The surface covered by the binder is a largely acidic helix and its neighbouring loops on a response regulator from Vibrio parahaemolyticus, possibly a single domain of that protein. The binder is an antibody Fv. All structures and binding effects described here are computed rather than measured, and may be mistaken.

Target sequence: MLTALVIDDEQFAREELAELLDETGQVEVVGDASNAILGLKKINELKPDVVFLDIQMPQVTGIELLGMLDPETMPYVGF

Starting Fv: VH: EVQLQQSGPELVKPGASVKMSCKASGYSFRGNAIHWNKQSHGKSLEWIGYIELEDGKTGYNHKFKGKATLTVDKSSSTAYMDVRTLTSEDSAVYYCGRLYVGEKSYWGQGTTLTVSS VL: DVLMTQTPLSLPVSLGDQASISCRSSQTLLSIYGFERLEWYLQKPGQSPKLLIYKGSDLDSGVPDRFSGSGSGTDFTLKISRVEAEDLGVYYCFQTMQYPPTFGGGTKLEIK

Predicted complex (target, then binder):
């Protein structure tokens, strides 16, 4: 089963996406983050297989977060 | 098991401020925000705002902007609410909660605030 | 703000009766993922609210199956098939679709 991290600046949106992913039975959501900086920390800590990003996160956009990831250890990224 | 322990009752005079606490224990990776709600005696609840435990991000109900201030001590997983310029209309039970869309929500036991001269 | 209107305000019943409580929102509570962002809470005197139903119809763990939630969009109903003494208190609906999240005014379930 794939592990996932959900990154979105809005709590209820993060949780709704996590609930949807759980309903698939193919993804285990192992954490979430309210911003990209915390998201990067949790990617390094939790080593998720997949990261789901909100496209329009304030301060550090999802695109800017992709530029911070190590390409050798990078999870798959979904939007 | 998620638990929320709130500070004890407060009796304060008008014009003062009060700071109440909400200690979170037991971990869930969902619902990392602490939400605060006010319930005046015999009335429904009003949502005050939230604070994210991990980064201190806040959102406020416009009715409480300038009245309530939410802070967090990340190391102790404790959220605080400071209510300023107290009047009798601020007398209420204040609840903290970890509120979810698709999982069990958890509420603290409430902090009773009485504002009296 | 989303207005949440509950009816009735007071619902006197005999133990063993069926009870039905209505909640109507001023806007749809259906999210883009198809989830109803509507919850039902029971608050007993001197206690914090306890979640009964989330997503409009899903029972929280440990909630007896005599409770059911139905409805969609703007109209929601909580039903209790056989009221027991432990079910007495004030019921609130609560929406999380729009900020600020808002509660209904409450429905007091009480003995005739």
């Amino acid at each position: 089963m794939l592990t996932a991290l959900v990154i979105d600046d809005e709590q209820f949106a993060r949780e709704e996406l996590a609930e949807l992913l759980d309903e698939t039975g193919q993804v285990e959501v192992v954490g979430d983050a309210s911003n990209a900086i915390l998201g990067l920390k949790k990617i390094n800590e939790l080593k998720p297989d997949v990261v789901f990003l909100d496209i329009q996160m304030p301060q550090v956009t999802g695109i800017e977060l992709l530029g911070m990831l190590d390409p050798e250890t990078m999870p798959y990224v979904g939007f | 098991e998620v638990q929320l322990q709130q500070s004890g009752p407060e009796l304060v005079k008008p014009g003062a401020s009060v700071k109440m606490s909400c200690k979170a224990s037991g971990y869930s990776f969902r619902g990392n925000a602490i939400h605060w709600n006010k319930q005046s005696h015999g009335k429904s609840l009003e949502w005050i705002g939230y604070i994210e435990l991990e980064d201190g991000k806040t959102g406020y109900n416009h009715k409480f902007k300038g009245k309530a201030t939410l802070t967090v001590d990340k190391s102790s997983s404790t959220a605080y609410m400071d209510v300023r310029t107290l009047t009798s209309e601020d007398s209420a039970v204040y609840y903290c909660g970890r509120l979810y869309v698709g999982e069990k929500s958890y509420w603290g036991q409430g902090t009773t605030l009485t504002v009296s001269s | 703000d989303v207005l949440m209107t509950q009816t009735p305000l007071s619902l006197p019943v005999s133990l063993g009766d069926q009870a039905s409580i209505s909640c109507r929102s001023s806007q749809t509570l259906l999210s883009i993922y198809g989830f109803e962002r509507l919850e039902w809470y029971l608050q007993k005197p001197g206690q914090s609210p306890k979640l009964l139903i989330y997503k409009g119809s899903d029972l929280d763990s440990g909630v007896p199956d005599r409770f059911s939630g139905s409805g969609s969009g703007t109209d929601f109903t909580l039903k209790i098939s056989r009221v027991e003494a432990e079910d007495l208190g004030v019921y609130y609906c609560f929406q999380t679709m729009q900020y600020p999240p808002t509660f209904g005014g409450g429905t007091k379930l009480e003995i005739k």

Numbering runs sequentially along each chain, and residues without a heavy-chain or light-chain label belong to the target. Each round is built on and compared with the reference, the best design so far.

In round one, the heavy-chain Y100S/light-chain Y33K variant is predicted to bind more avidly than the starting Fv. Heavy-chain Ser100, in CDR-H3, hydrogen-bonds to Glu15, which the tyrosine only grazed. Light-chain Lys33, in CDR-L1, retains the packing on Glu16 and Leu20 and adds Leu17. Lysine plausibly suits this acidic, partly apolar patch, although either mutation could be responsible. Both are carried forward.

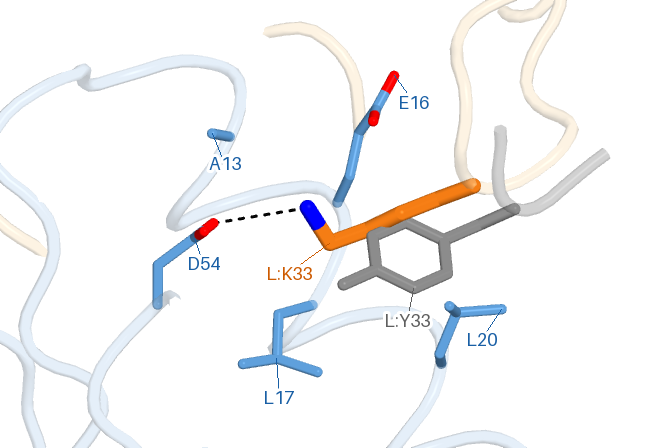
Light-chain Y33K near Glu16, Leu17 and Leu20, with the old side chain gray, the new one orange and target residues blue. These views use one predicted model apiece and draw its polar contacts as dashes; the text follows the consensus of the predictions, so the two can differ.

Should heavy-chain H35K/G102Y be made, recognition is predicted to deteriorate sharply. No reliable complex emerges. In the reference, heavy-chain His35 hydrogen-bonds to Gln11 and rests against Phe12, while heavy-chain Gly102 skims Glu15 and Glu19. Lysine may fail to replace the ring, or tyrosine may crowd the helix.

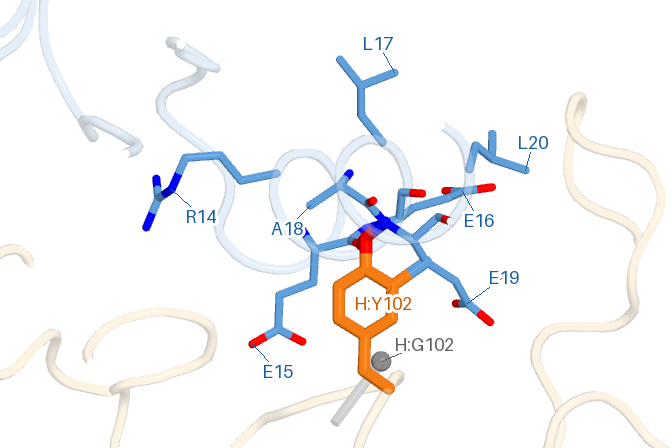
Heavy-chain G102Y beside Glu15, Glu16 and Glu19.

Heavy-chain E54P with light-chain F35R/Y99F appears to compromise computed binding severely. The variant cannot be placed with confidence. It gives up the carboxylate of heavy-chain Glu54 that pairs with Lys42, the ring of light-chain Phe35 lying on Glu16, Glu19 and Leu20, and the hydroxyl of light-chain Tyr99, the likely hydrogen-bond donor to Glu10.

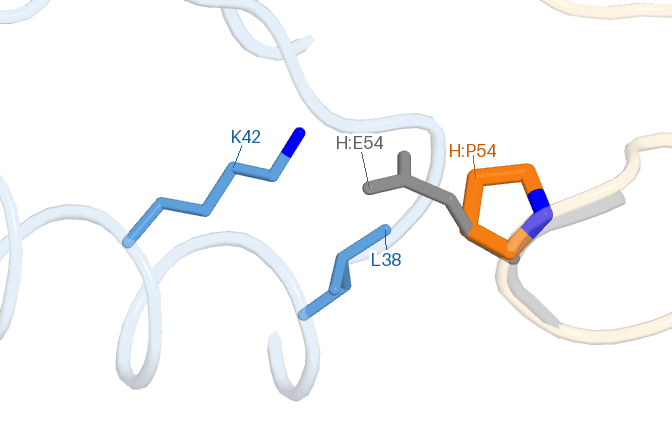
Heavy-chain E54P beside Leu38 and Lys42.

The variant combining heavy-chain V101I with light-chain L29V/P101L is expected to bind more avidly than the reference. Heavy-chain Ile101 keeps the valine's Phe12 contact and backbone hydrogen bond to Glu15, and extends its packing to Glu15 and Glu16. Light-chain Leu101, in CDR-L3, settles against Phe12, which proline scarcely reached, while light-chain position 29 makes no lasting contact. Fuller apolar packing may outweigh the loss of hydrogen bonds from heavy-chain Gly31 and heavy-chain Ser100. This variant becomes the reference.

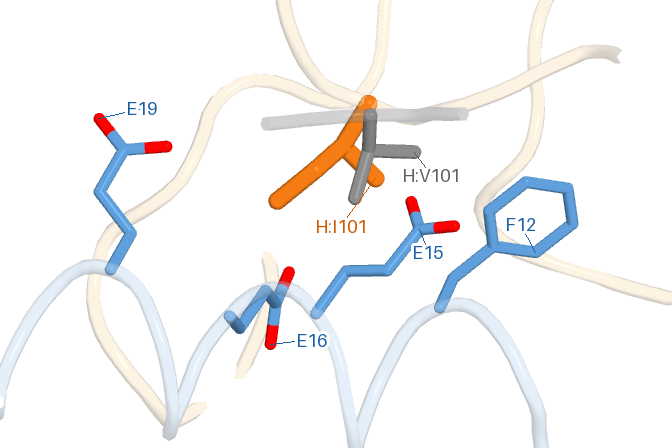
Heavy-chain V101I among Phe12, Glu15, Glu16 and Glu19.

If heavy-chain E52K/I101R and light-chain F35H are introduced, predicted recognition falls steeply. The binding mode is left unresolved. Heavy-chain Glu52 ordinarily forms a salt bridge with Arg14, which lysine would probably repel, and the other mutations put polar groups where apolar side chains lie against the helix. Even an acidic target need not welcome positive charge everywhere.

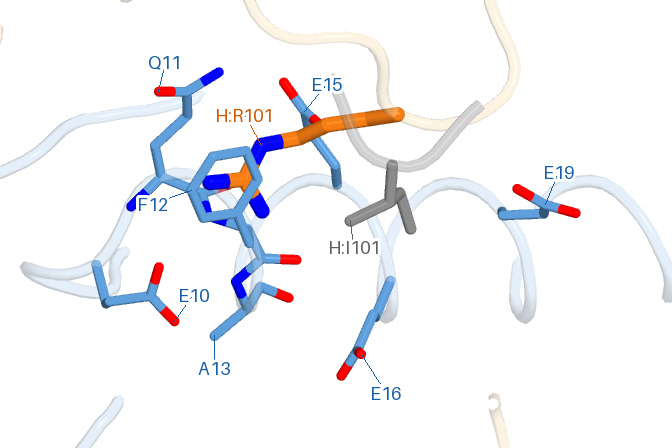
Heavy-chain I101R laid onto the earlier design's pose, near Phe12, Glu15 and Glu16.

Heavy-chain R30Y/I101L with light-chain F35W appears, in the model, to weaken binding. Heavy-chain position 30 is marginal before and after, and heavy-chain Leu101 reproduces the isoleucine's contacts. Light-chain Trp35 holds Glu16 and Glu19 but loses Leu20, suggesting that the larger ring fits less well, though it is not tested alone.

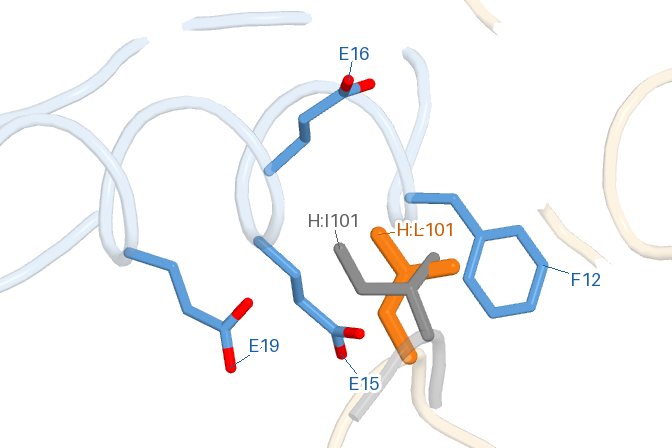
Heavy-chain I101L with Phe12, Glu15, Glu16 and Glu19.

The heavy-chain D55G/I101L variant is predicted to bind about as well as the reference. Glycine forfeits the hydrogen bonds of heavy-chain Asp55 to Ser34 and Asn35, but heavy-chain Glu52 picks up one to Ser34, perhaps in compensation. Heavy-chain Leu101 stays on Glu15 and Glu16 while slipping off Phe12. The pair seems tolerated, but is not adopted.

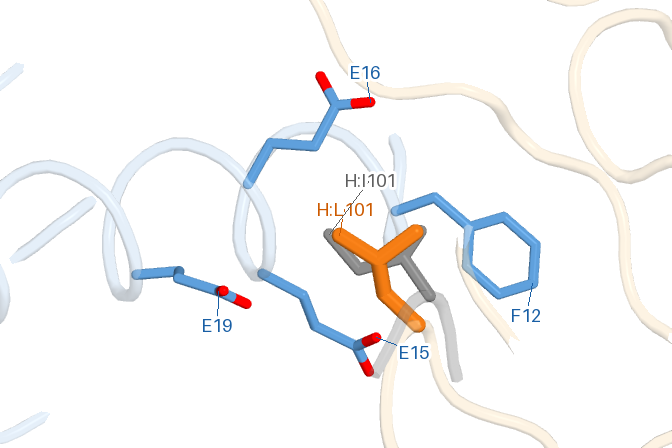
Heavy-chain I101L near Phe12, Glu15 and Glu16.

Should heavy-chain I101P/light-chain K33Y be made, recognition is expected to deteriorate. Proline preserves the packing on Phe12, Glu15 and Glu16 but, having no amide hydrogen, loses the backbone bond to Glu15. Light-chain Tyr33 adds Ala13 to the lysine's contacts while removing a positive charge. The lost bond or charge may matter more than the added packing.

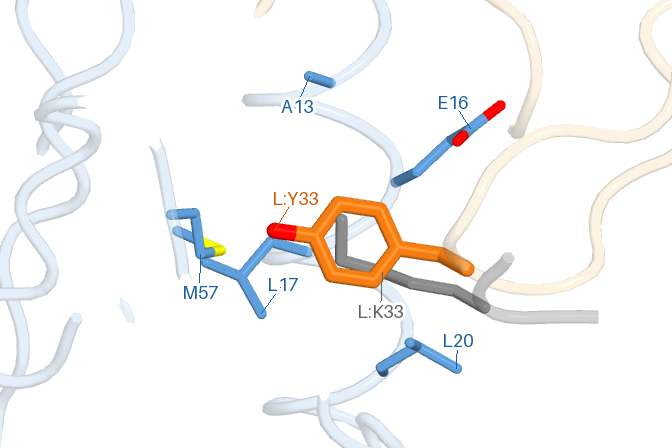
Light-chain K33Y beside Ala13, Glu16, Leu17 and Leu20.

By prediction, heavy-chain H35I/light-chain S31Y greatly compromises binding. No dependable pose is found. Isoleucine cannot supply the histidine's hydrogen bond to Gln11, and tyrosine may be too long to reproduce the one from light-chain Ser31 to Glu16.

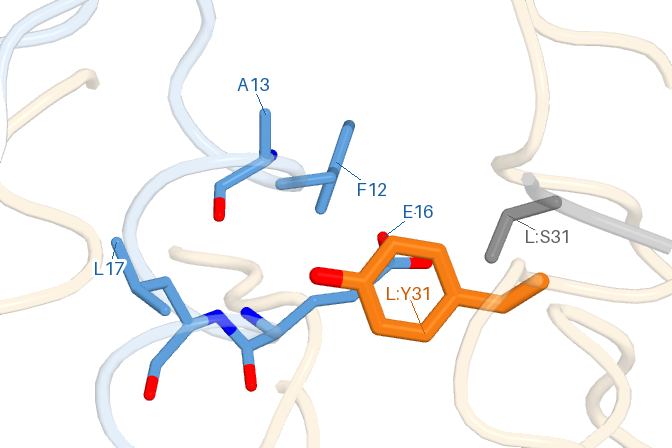
Light-chain S31Y laid onto the earlier design's pose, near Phe12, Ala13, Glu16 and Leu17.

The variant carrying heavy-chain S100H and light-chain K33Y/Y99N is predicted to bind less avidly than the reference. Heavy-chain His100 packs against and hydrogen-bonds to Glu15, where the serine had only a fleeting contact, and light-chain Tyr33 again reaches Ala13. Light-chain Asn99, however, abandons both Glu10 and Phe12. That withdrawal is a plausible cause, as is the missing lysine charge.

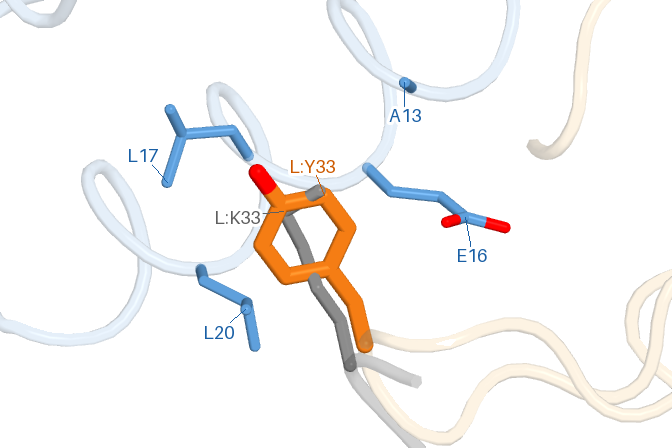
Light-chain K33Y with Ala13, Glu16, Leu17 and Leu20.

With heavy-chain D55Y/L99E, recognition is predicted to decline drastically. The model yields no trustworthy arrangement. Heavy-chain Leu99 bonds to Gln11 through its backbone, and glutamate there would bring negative charge towards an acidic helix. Since the earlier glycine variant manages without the hydrogen bonds of heavy-chain Asp55, any harm at that position more probably comes from tyrosine's bulk.

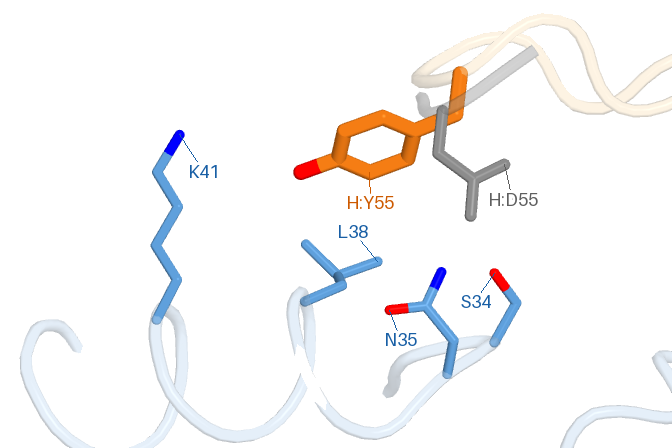
Heavy-chain D55Y near Ser34, Asn35, Leu38 and Lys41.

Heavy-chain H35M with light-chain F35E/R37N appears to undermine modelled binding severely. The position of the Fv is again uncertain. In the reference, light-chain Arg37 forms salt bridges with Glu10 and Glu16 and leans on Phe12. Asparagine removes that charge, the new glutamate would face Glu16 and Glu19, and methionine is a poor substitute for the histidine that bonds to Gln11.

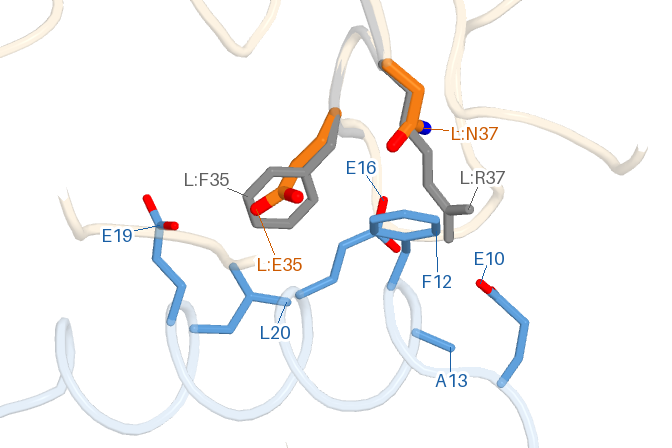
Light-chain F35E/R37N laid onto the earlier design's pose, near Glu10, Phe12, Glu16 and Glu19.

The variant with heavy-chain G31P/E54Y and light-chain F35L is expected to bind far less avidly than the reference. Heavy-chain Tyr54, in CDR-H2, stays on Leu38 and escapes the like charge of Asp32, but trades the Lys42 salt bridge for a hydrogen bond to Lys41. Light-chain Leu35 loses Glu19. Heavy-chain Pro31 makes only slight contact, as glycine did, yet may distort CDR-H1. The contacts alone do not clearly explain so large a decline.

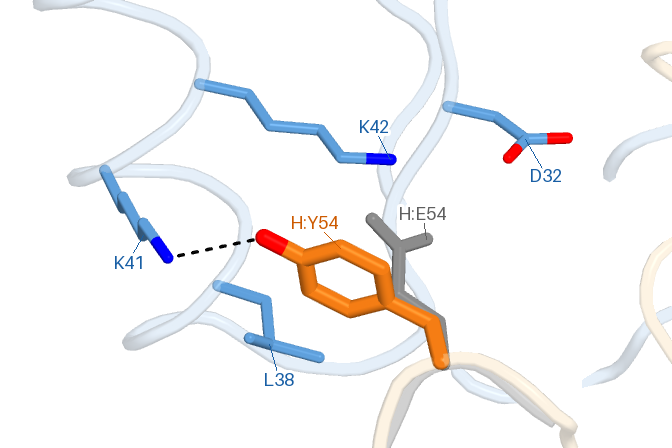
Heavy-chain E54Y among Asp32, Leu38, Lys41 and Lys42.

Should heavy-chain R30L/E52T and light-chain R37Y be made, computed recognition will worsen greatly. Heavy-chain Leu30 gains packing on Ala18 and Asp32, but heavy-chain Thr52 loses the Arg14 salt bridge. Light-chain Tyr37 hydrogen-bonds to Glu16 in place of the arginine's ion pairs and leaves Phe12, while light-chain Tyr99 disengages from Glu10. Peripheral packing seems unable to repay the lost charge pairing.

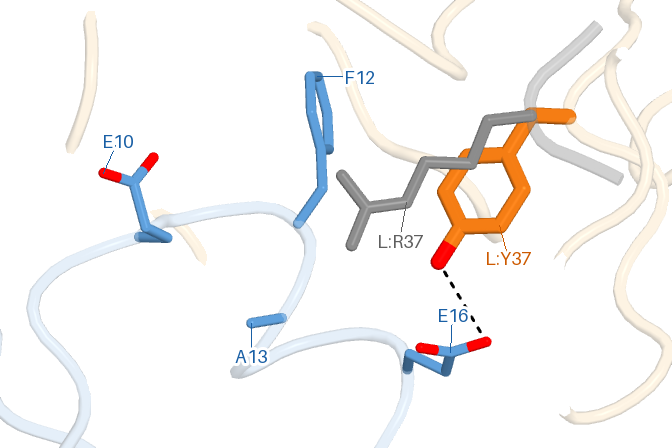
Light-chain R37Y beside Glu10, Phe12, Ala13 and Glu16.

Heavy-chain K57Q/K104G with light-chain M97L appears to boost predicted binding. Heavy-chain Gln57 keeps the lysine's hydrogen bond to the backbone of Asp9, and the other mutated positions have no stable target contact before or after. Heavy-chain Glu52 now packs against Ser34 and heavy-chain Leu99 against Phe12, so the benefit may be indirect, although the contacts offer little explanation. All three mutations are retained.

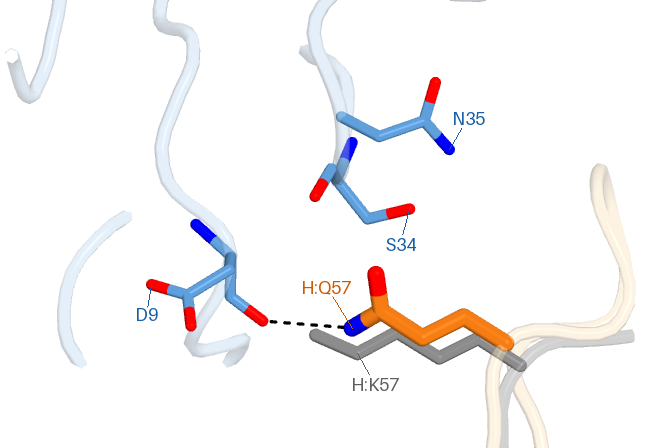
Heavy-chain K57Q near Asp9, Ser34 and Asn35.

This variant is the best overall, carrying heavy-chain K57Q/Y100S/V101I/K104G and light-chain L29V/Y33K/M97L/P101L. It is predicted to bind far better than the starting Fv, with moderate confidence in the modelled interface.

Final Fv: VH: EVQLQQSGPELVKPGASVKMSCKASGYSFRGNAIHWNKQSHGKSLEWIGYIELEDGQTGYNHKFKGKATLTVDKSSSTAYMDVRTLTSEDSAVYYCGRLSIGEGSYWGQGTTLTVSS VL: DVLMTQTPLSLPVSLGDQASISCRSSQTVLSIKGFERLEWYLQKPGQSPKLLIYKGSDLDSGVPDRFSGSGSGTDFTLKISRVEAEDLGVYYCFQTLQYPLTFGGGTKLEIK

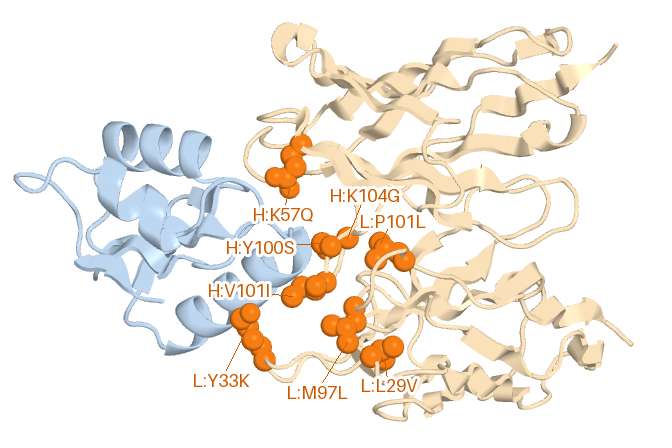
The whole final complex, with the target pale blue, the binder pale orange and side chains that differ from the start as orange spheres.

The predictions favor a binder that encloses Phe12 and answers the surrounding charges individually, although no mutation is tested in isolation. Around Phe12, they favor apolar side chains at heavy-chain Leu99, heavy-chain Ile101 and light-chain Leu101, together with rings that also hydrogen-bond: heavy-chain His35 to Gln11 and light-chain Tyr99 to Glu10. Heavy-chain position 101 seems to need an aliphatic residue whose backbone can bond to Glu15. Along the acidic helix, the preferred partners are light-chain Arg37 for Glu10 and Glu16, the small hydroxyl side chain of light-chain Ser31 for Glu16, and light-chain Lys33 and light-chain Phe35 for the patch extending to Leu20. The basic Arg14 and Lys42 instead call for carboxylates, supplied by heavy-chain Glu52 and heavy-chain Glu54.

The predictions argue against breaking these salt bridges, adding acids opposite the helix, or replacing heavy-chain His35 or light-chain Phe35. They also counsel against proline or arginine at heavy-chain position 101, and against bulky rings in place of heavy-chain Asp55, heavy-chain Gly102 or light-chain Ser31.